The target is a bacterial VOC domain-containing protein: MILGMNHFTVIAENPQATMDFYTGMLGLKEGFRPDLGFPGAWLYGEDTRHAILHVYFDRPVPAQRAGVIDHMAFTAKGLREVKARFDAAGWKYDLRRQAGALWQLFCHDPNGAKVELDFDKAEEP

The starting binder was a nanobody, numbered here sequentially along its chain: QLQLVESGGGLVQAGGSMRLSCAASRNIKDLVVGWHRQAPGKQRELVAKILFSFTNYADSVKGRFTISRDNTKNTVYLQMNSLKVEDTAVYYCAARLFDKSDDYWGQGTQVTVSS

Computed backbone of the complex, before any changes:
């Protein structure tokens, strides 16, 4: 029986840009990764006991960047800061507020993977 | 509370190169830092900006100018190659704190390109 979402894995076209995006702009933390015999990184959320995002280095990036998994979504905080960082970098995003619901920020990572960030409805952009 | 000091300006012949430096009074790792310029009688314009490894350039300088930073020195650089007379301006370093609406500005450094 499935108990919950464990992690996603992305292939990094540019390892530095990918790490800057997820750790620098979005606040994930690089942490423990066992020796798997190939280069990569494991990224942790603020309160997670396991890495929620795995990153592969030195793998061929598919020409097609979209697939049947349309996007991955993260629970996030600090909407104003994230929006300001994206604006400053010239990073394209779409910020939506569903009526009476959370804030959703949609973007693409440096590899073309679609990402959603979900912020509490009480936050202000 | 954040102080920015530009250096490296001066006189250069057209086609030449020059590197500007912007030294910050504190850590700038998480800040957007940019170079702007103002020619006499013109409005100040963005030249380049950097946040982490992400860079943006004005069309007029793409391929000729490169922005970079050294976080161990709290310094941002602007390498200017293939300089043109129209690049003559006062160059300003600016940084933005994301929790404030105001930018912090340096005093500027003059760049003069002679033909």
């Amino acid at each position: 029986m499935i108990l919950g979402m464990n992690h996603f894995t992305v292939i990094a076209e540019n390892p530095q840009a990918t790490m800057d995006f997820y750790t620098g702009m979005l606040g994930l933390k690089e942490g423990f990764r066992p020796d798997l015999g190939f280069p990569g990184a494991w990224l942790y959320g603020e309160d997670t006991r396991h890495a929620i995002l795995h990153v592969y280095f030195d793998r061929p990036v598919p020409a097609q960047r979209a697939g049947v998994i349309d996007h991955m979504a993260f629970t996030a905080k600090g909407l104003r800061e994230v929006k300001a960082r994206f604006d400053a970098a010239g990073w394209k995003y779409d910020l939506r507020r569903q009526a009476g619901a959370l804030w959703q920020l949609f973007c693409h990572d440096p590899n073309g993977a679609k990402v959603e960030l979900d912020f509490d409805k009480a936050e202000e952009p | 509370q954040l102080q920015l000091v530009e250096s490296g300006g001066g006189l250069v012949q057209a086609g030449g190169s020059m590197r500007l430096s912007c030294a910050a009074s504190r850590n700038i790792k998480d800040l957007v830092v940019g170079w702007h310029r103002q020619a006499p009688g013109k409005q100040r314009e963005l030249v380049a900006k950097i946040l982490f490894s992400f860079t943006n350039y004005a069309d007029s300088v793409k391929g000729r100018f490169t922005i970079s930073r050294d976080n161990t020195k709290n310094t941002v650089y602007l390498q200017m190659n293939s300089l043109k007379v129209e690049d003559t301006a006062v160059y300003y370093c600016a940084a933005r704190l994301f929790d404030k609406s105001d930018d912090y500005w340096g005093q500027g450094t003059q760049v003069t390109v002679s033909s």

Every structure and effect below comes from a computer prediction, and none has been confirmed by experiment.

## Variant 1: L31D and T55A

With L31D in CDR1 and T55A in CDR2, predicted binding improved. Neither position made lasting contact with the target before or after, so the contacts do not explain the gain. Both mutations were kept.

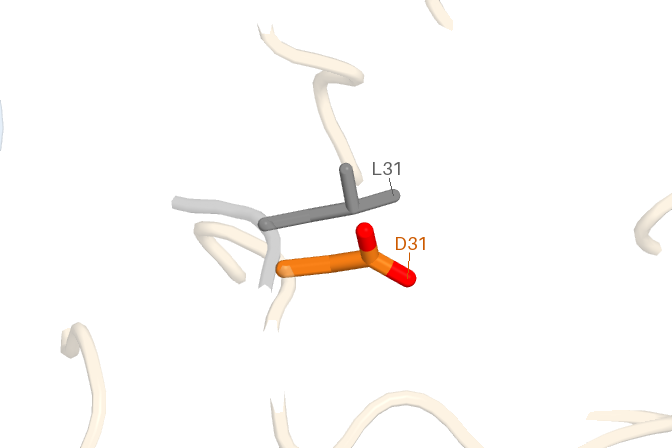
L31D, with the old side chain in gray and the new in orange; target residues, blue in close-ups, are too distant to appear here. Throughout, dashed lines are the polar contacts of just the one model drawn; only those that persist from model to model count as bonds in the text.

## Variant 2: D31F and L51F

Adding D31F and L51F greatly increased predicted affinity. Binder L51 had rested against target M25 and R85, whereas F51 lay against R85, A88 and A89. Binder F98 also reached target E81, while binder K49 lost its hydrogen bond to the target's A88 backbone.

A broad ring plausibly covers the small alanines of this helix better than leucine, although a contribution from position 31, still out of contact, cannot be excluded. This became the best design so far.

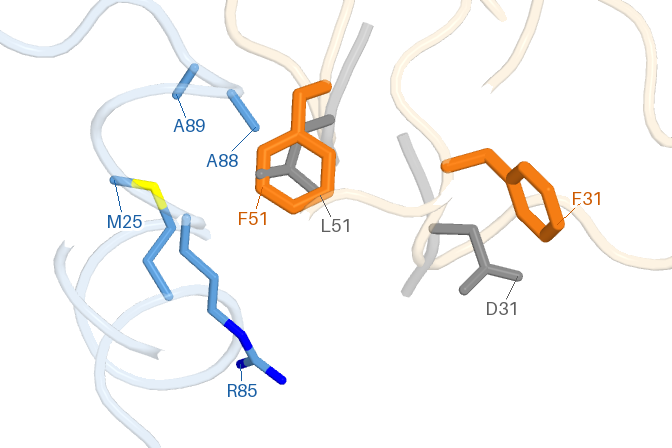
L51F and D31F, with target M25, R85, A88 and A89.

## Variant 3: S53Y and F98T

S53Y with F98T was predicted to be very damaging. Binder S53 had hydrogen-bonded to target D20 through both backbone and side chain; tyrosine gave up both bonds and leaned on target Q16. The shorter T98 kept target A84 and R85 but lost E81. Either change could be responsible, and neither was kept.

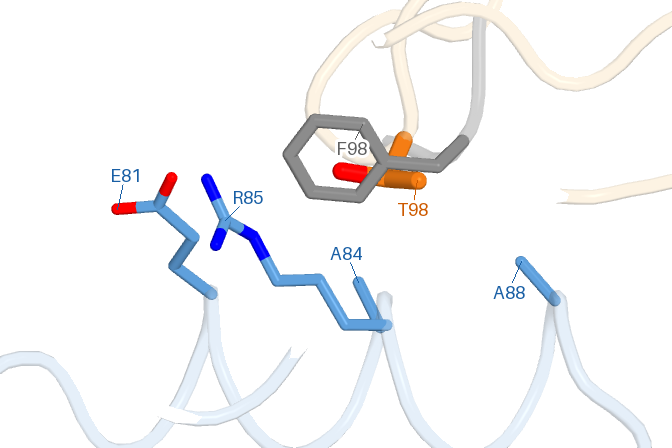
F98T beside target E81, A84, R85 and A88.

## Variant 4: V33A and F54I

Computed binding went down sharply with V33A and F54I, and both were dropped. Binder F54 had touched target A17, D20, F21, M25, A89 and W91, a largely hydrophobic pocket. Isoleucine retained only M25, A89 and W91, suggesting that it filled the space poorly. Binder position 33 made no stable target contact, though V33A may have acted indirectly.

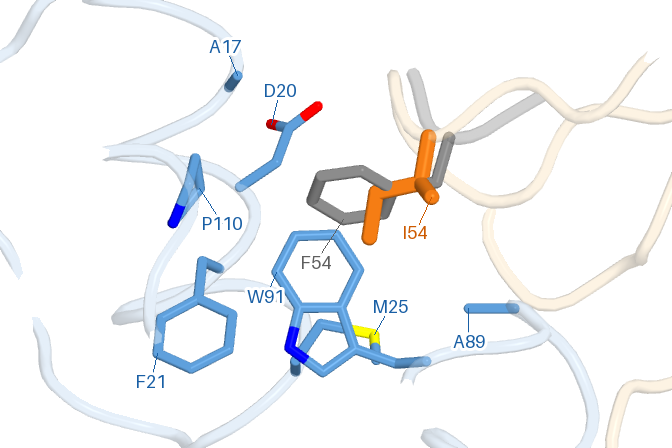
F54I among target A17, D20, F21, M25, A89 and W91.

## Variant 5: F51L and F54W

The variant carrying F51L and F54W was expected to be a much weaker binder and was discarded. It could not be placed reliably on the target, so its contacts are unknown. Tryptophan may be too bulky for the pocket, but the ring at binder position 51 disappeared at the same time.

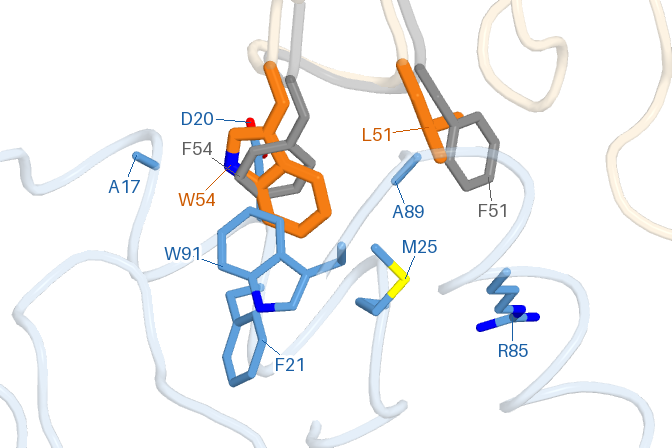
F54W and F51L, with target F21, M25, R85, A89 and W91.

## Variant 6: F51M and F98Y

F51M and F98Y reduced predicted binding. Methionine touched the same target residues as F51, while tyrosine preserved the F98 contacts and added a hydrogen bond to target E81. Binder K49 even regained its bond to the target's A88 backbone. These contacts do not account for the decline, and the pair was set aside.

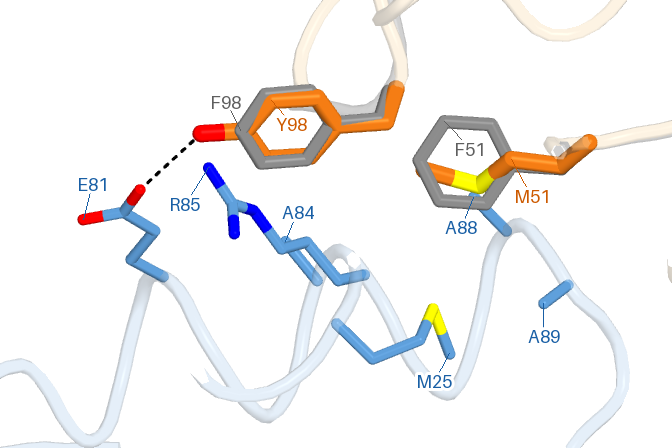
F98Y and F51M, with target E81, A84, R85, A88 and A89.

## Variant 7: F54I and D103Y

Predicted affinity decreased with F54I and D103Y, so neither was adopted. Isoleucine again lost target A17, D20 and F21, while binder position 103 stayed off the interface. A short, branched side chain probably cannot span the pocket as a flat ring does.

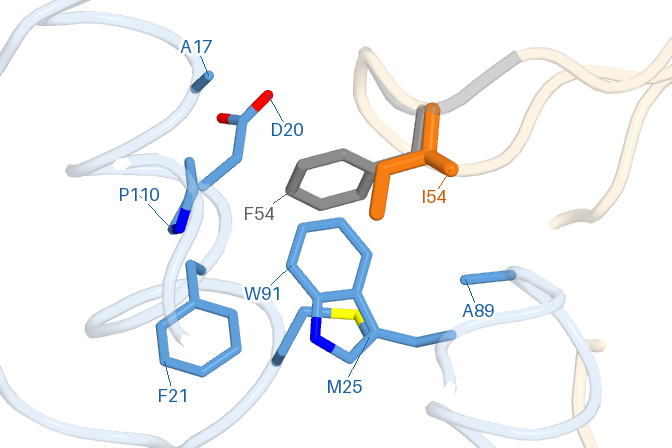
F54I, with target A17, D20, F21, M25, A89 and W91.

## Variant 8: F54I and A55T

Pairing F54I with the reversion A55T greatly reduced predicted binding. The same pocket contacts vanished, along with a hydrogen bond from binder N56 to the target's A89 backbone. Binder S53 picked up target A17, and T55 made no lasting contact. An underfilled pocket again seemed likely, and the design kept F54 and A55.

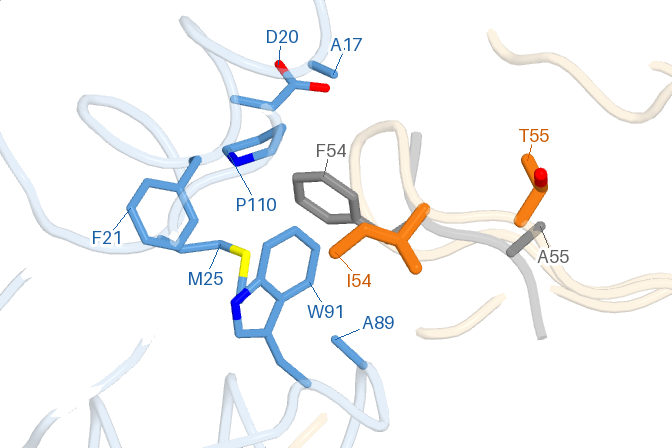
F54I and A55T near target A17, F21, M25, A89 and W91.

## Variant 9: D30A and F54S

D30A and F54S were predicted to be highly damaging and went no further. Of the pocket residues, serine reached only target A89, touching it and hydrogen-bonding to its backbone. That was probably a poor exchange for burying an aromatic ring. D30A also removed a glancing contact with target R85.

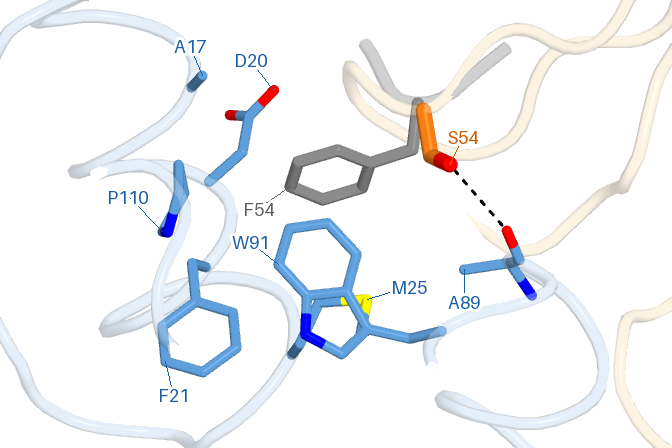
F54S amid target A17, D20, F21, M25, A89 and W91.

## Variant 10: V32I and S53A

With V32I and S53A, computed binding went down steeply. Binder I32 touched target A88 just as valine had. A53 kept the backbone hydrogen bond to target D20 but lacked the hydroxyl for the side-chain bond, and binder N56 lost its bond to target A89. The cost could lie in these losses, extra bulk at position 32, or both. The variant was dropped.

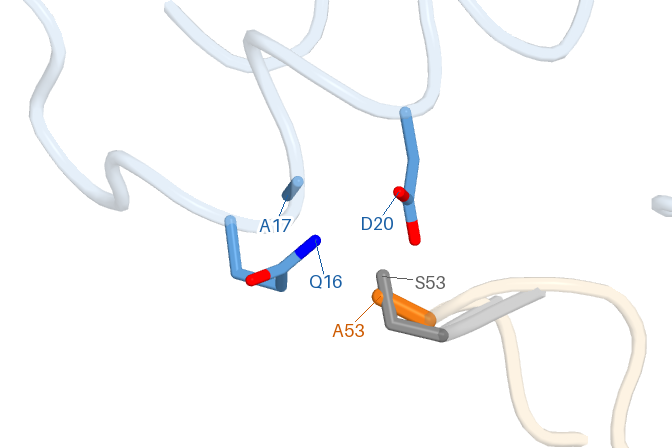
S53A beside target Q16, A17 and D20.

## Variant 11: N56Y and F98E

N56Y with F98E was expected to give a far weaker binder, and neither was retained. Y56 lost the hydrogen bond to target A89, and binder V32 slipped off target A88. E98 formed a salt bridge with target R85 but sat near the negatively charged target E81, so repulsion may have offset the attraction.

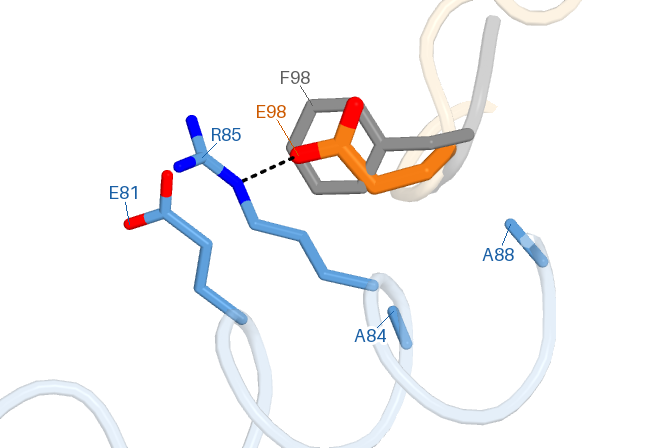
F98E, with target E81, A84, R85 and A88.

## Variant 12: F51Y and F98R

Introducing F51Y and F98R decreased predicted affinity. Y51 kept the phenylalanine's contacts and added target M25. R98 mirrored the glutamate, forming a salt bridge with target E81 while approaching the positive R85. Binder D99 also came close to target E81. This mixed-charge patch may suit neither charge, though the effect of F51Y could not be separated. Both mutations were discarded.

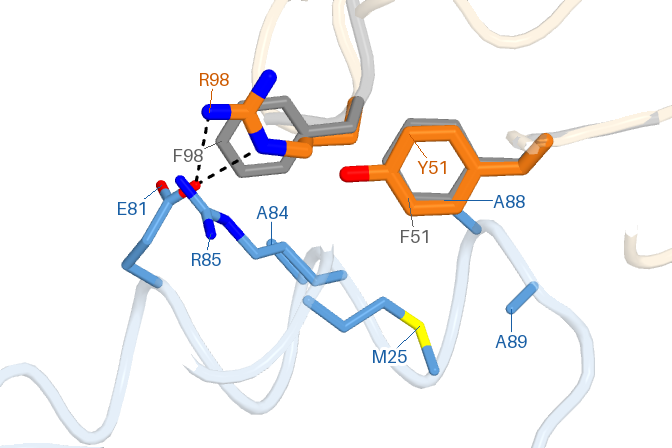
F51Y and F98R, with target M25, E81, R85, A88 and A89.

## Variant 13: N56F and F98D

Predicted binding was much reduced by N56F and F98D. F56 lost the bond to target A89, and D98 only grazed target A84. Like charges also met, with binder D99 near target D87 and binder K100 near target R80. Lost packing and repulsion plausibly both contributed, and the best design so far stood.

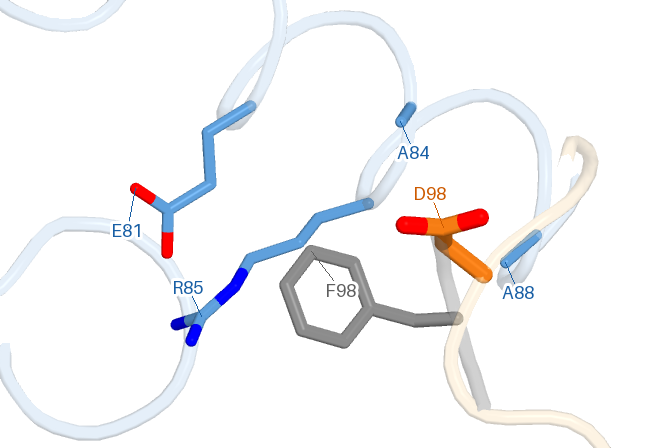
F98D near target E81, A84, R85 and A88.

## Variant 14: F51D and N56Q

F51D and N56Q caused a large decrease in predicted affinity and were not kept. No trustworthy binding arrangement emerged, leaving no new contacts to interpret. A small, charged aspartate would presumably be a poor replacement for the ring that covered target A88 and A89.

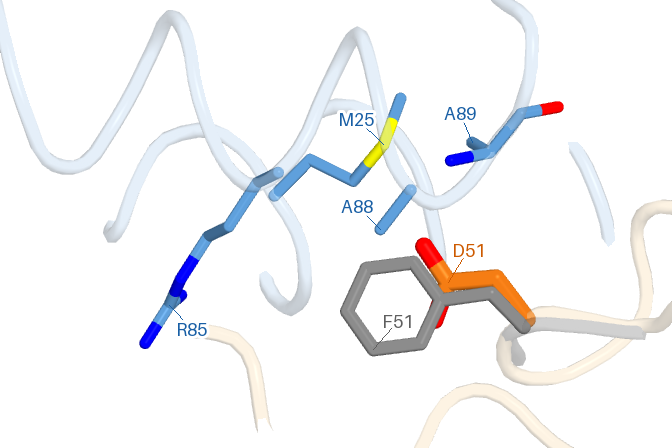
F51D overlaid on the earlier design's pose, with target M25, R85, A88 and A89.

## Variant 15: F52V and F98Y

F52V and F98Y left predicted binding essentially unchanged. Binder F52 had touched target D20, G24 and M25, while valine reached only D20; Y98 kept the packing of F98. The binder's S53 backbone bond and N56 bond were lost, and its K49 gained one to the target's D87 backbone. The lost contacts therefore seemed dispensable in this setting, but without a gain the variant was not adopted.

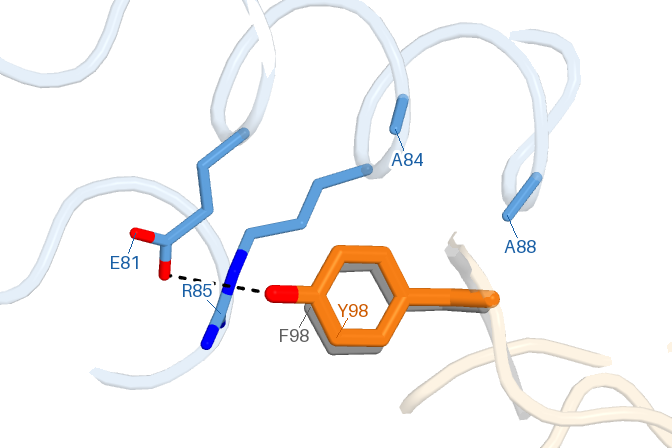
F98Y beside target E81, A84, R85 and A88.

## Variant 16: F52V and F54L

Combining F52V with F54L was predicted to be severely damaging. Like isoleucine, L54 missed target A17, D20 and F21. V52 touched target D20 and G24, and the same binder S53 and N56 bonds disappeared. Because F52V had been tolerated in the previous pairing, F54L was the likelier cause. Neither was kept.

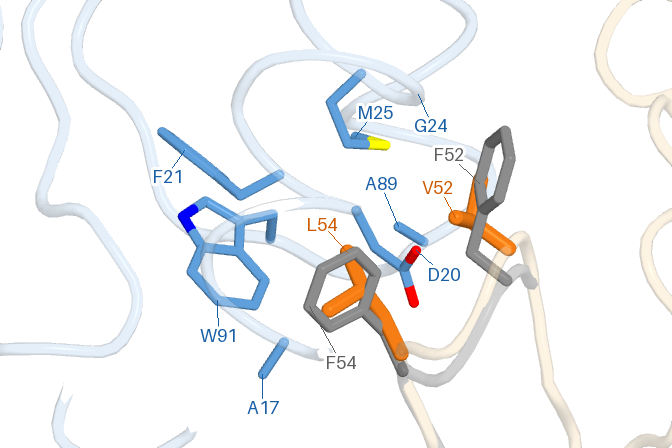
F54L and F52V, with target A17, D20, F21, G24, M25 and W91.

## Variant 17: F52L and S53G

F52L and S53G were predicted to be tolerated, with about the same binding, and were not carried forward. Leucine preserved the F52 contacts, glycine kept only the backbone bond to target D20, and binder K49 gained a bond to the target's D87 backbone. The serine hydroxyl thus appeared nonessential, suggesting that its loss alone did not explain variant 10.

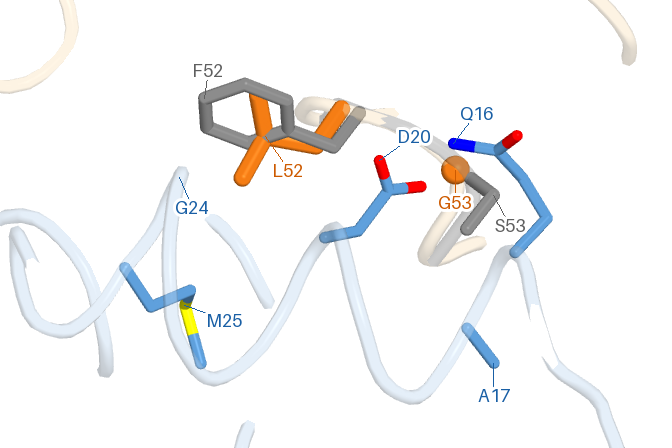
F52L and S53G, with target Q16, A17, D20, G24 and M25.

## Variant 18: F54I and D102S

With F54I and D102S, computed binding went far down, and the pair was dropped. Binder position 102 had no persistent target contact in either form. Isoleucine once more failed to reach target A17, D20 and F21, consistent with a pocket that prefers phenylalanine.

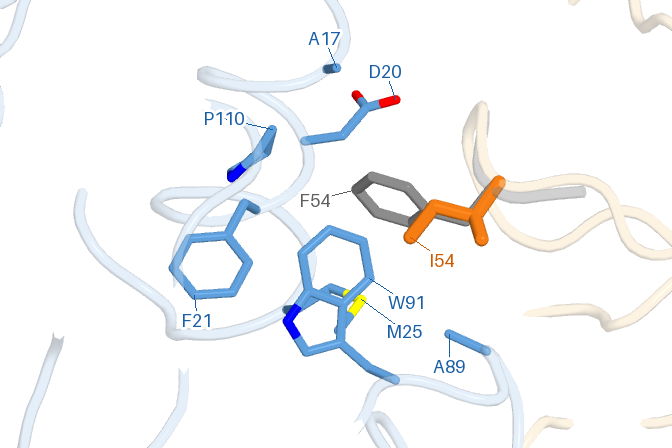
F54I surrounded by target A17, D20, F21, M25, A89 and W91.

## The final design and what the target favors

Variant 2 was the best overall. It differed from the start by L31F, L51F and T55A and was expected to be a much stronger binder, with a confidently modelled interface.

Final sequence: QLQLVESGGGLVQAGGSMRLSCAASRNIKDFVVGWHRQAPGKQRELVAKIFFSFANYADSVKGRFTISRDNTKNTVYLQMNSLKVEDTAVYYCAARLFDKSDDYWGQGTQVTVSS

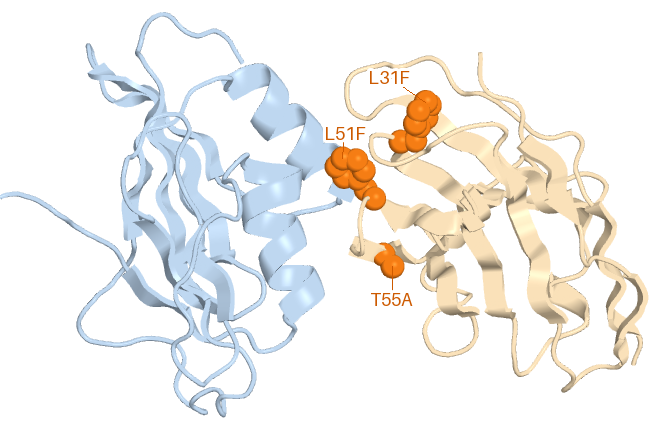
The final complex, with the target in pale blue, the binder in pale orange and side chains that differ from the start as orange spheres.

The predictions favor aromatic rings laid against the target's helices, mostly from CDR2. Since mutations came in pairs, individual preferences remain inferences. The clearest is phenylalanine at binder position 54, in the pocket around target F21, M25 and W91, where every variant with a replacement fared worse. Phenylalanine is also favored at binder position 51, over target R85, A88 and A89, as is an uncharged ring at position 98, against target E81, A84 and R85.

Around that core, the predictions allow smaller hydrophobic side chains at binder position 52 and favor serine or glycine at 53, next to target D20. Binder V32 and N56, against target A88 and A89 respectively, are best retained. The changes to avoid are resizing F54, adding bulk at 53, and placing aspartate at 51 or either charge at 98, even when a salt bridge can form.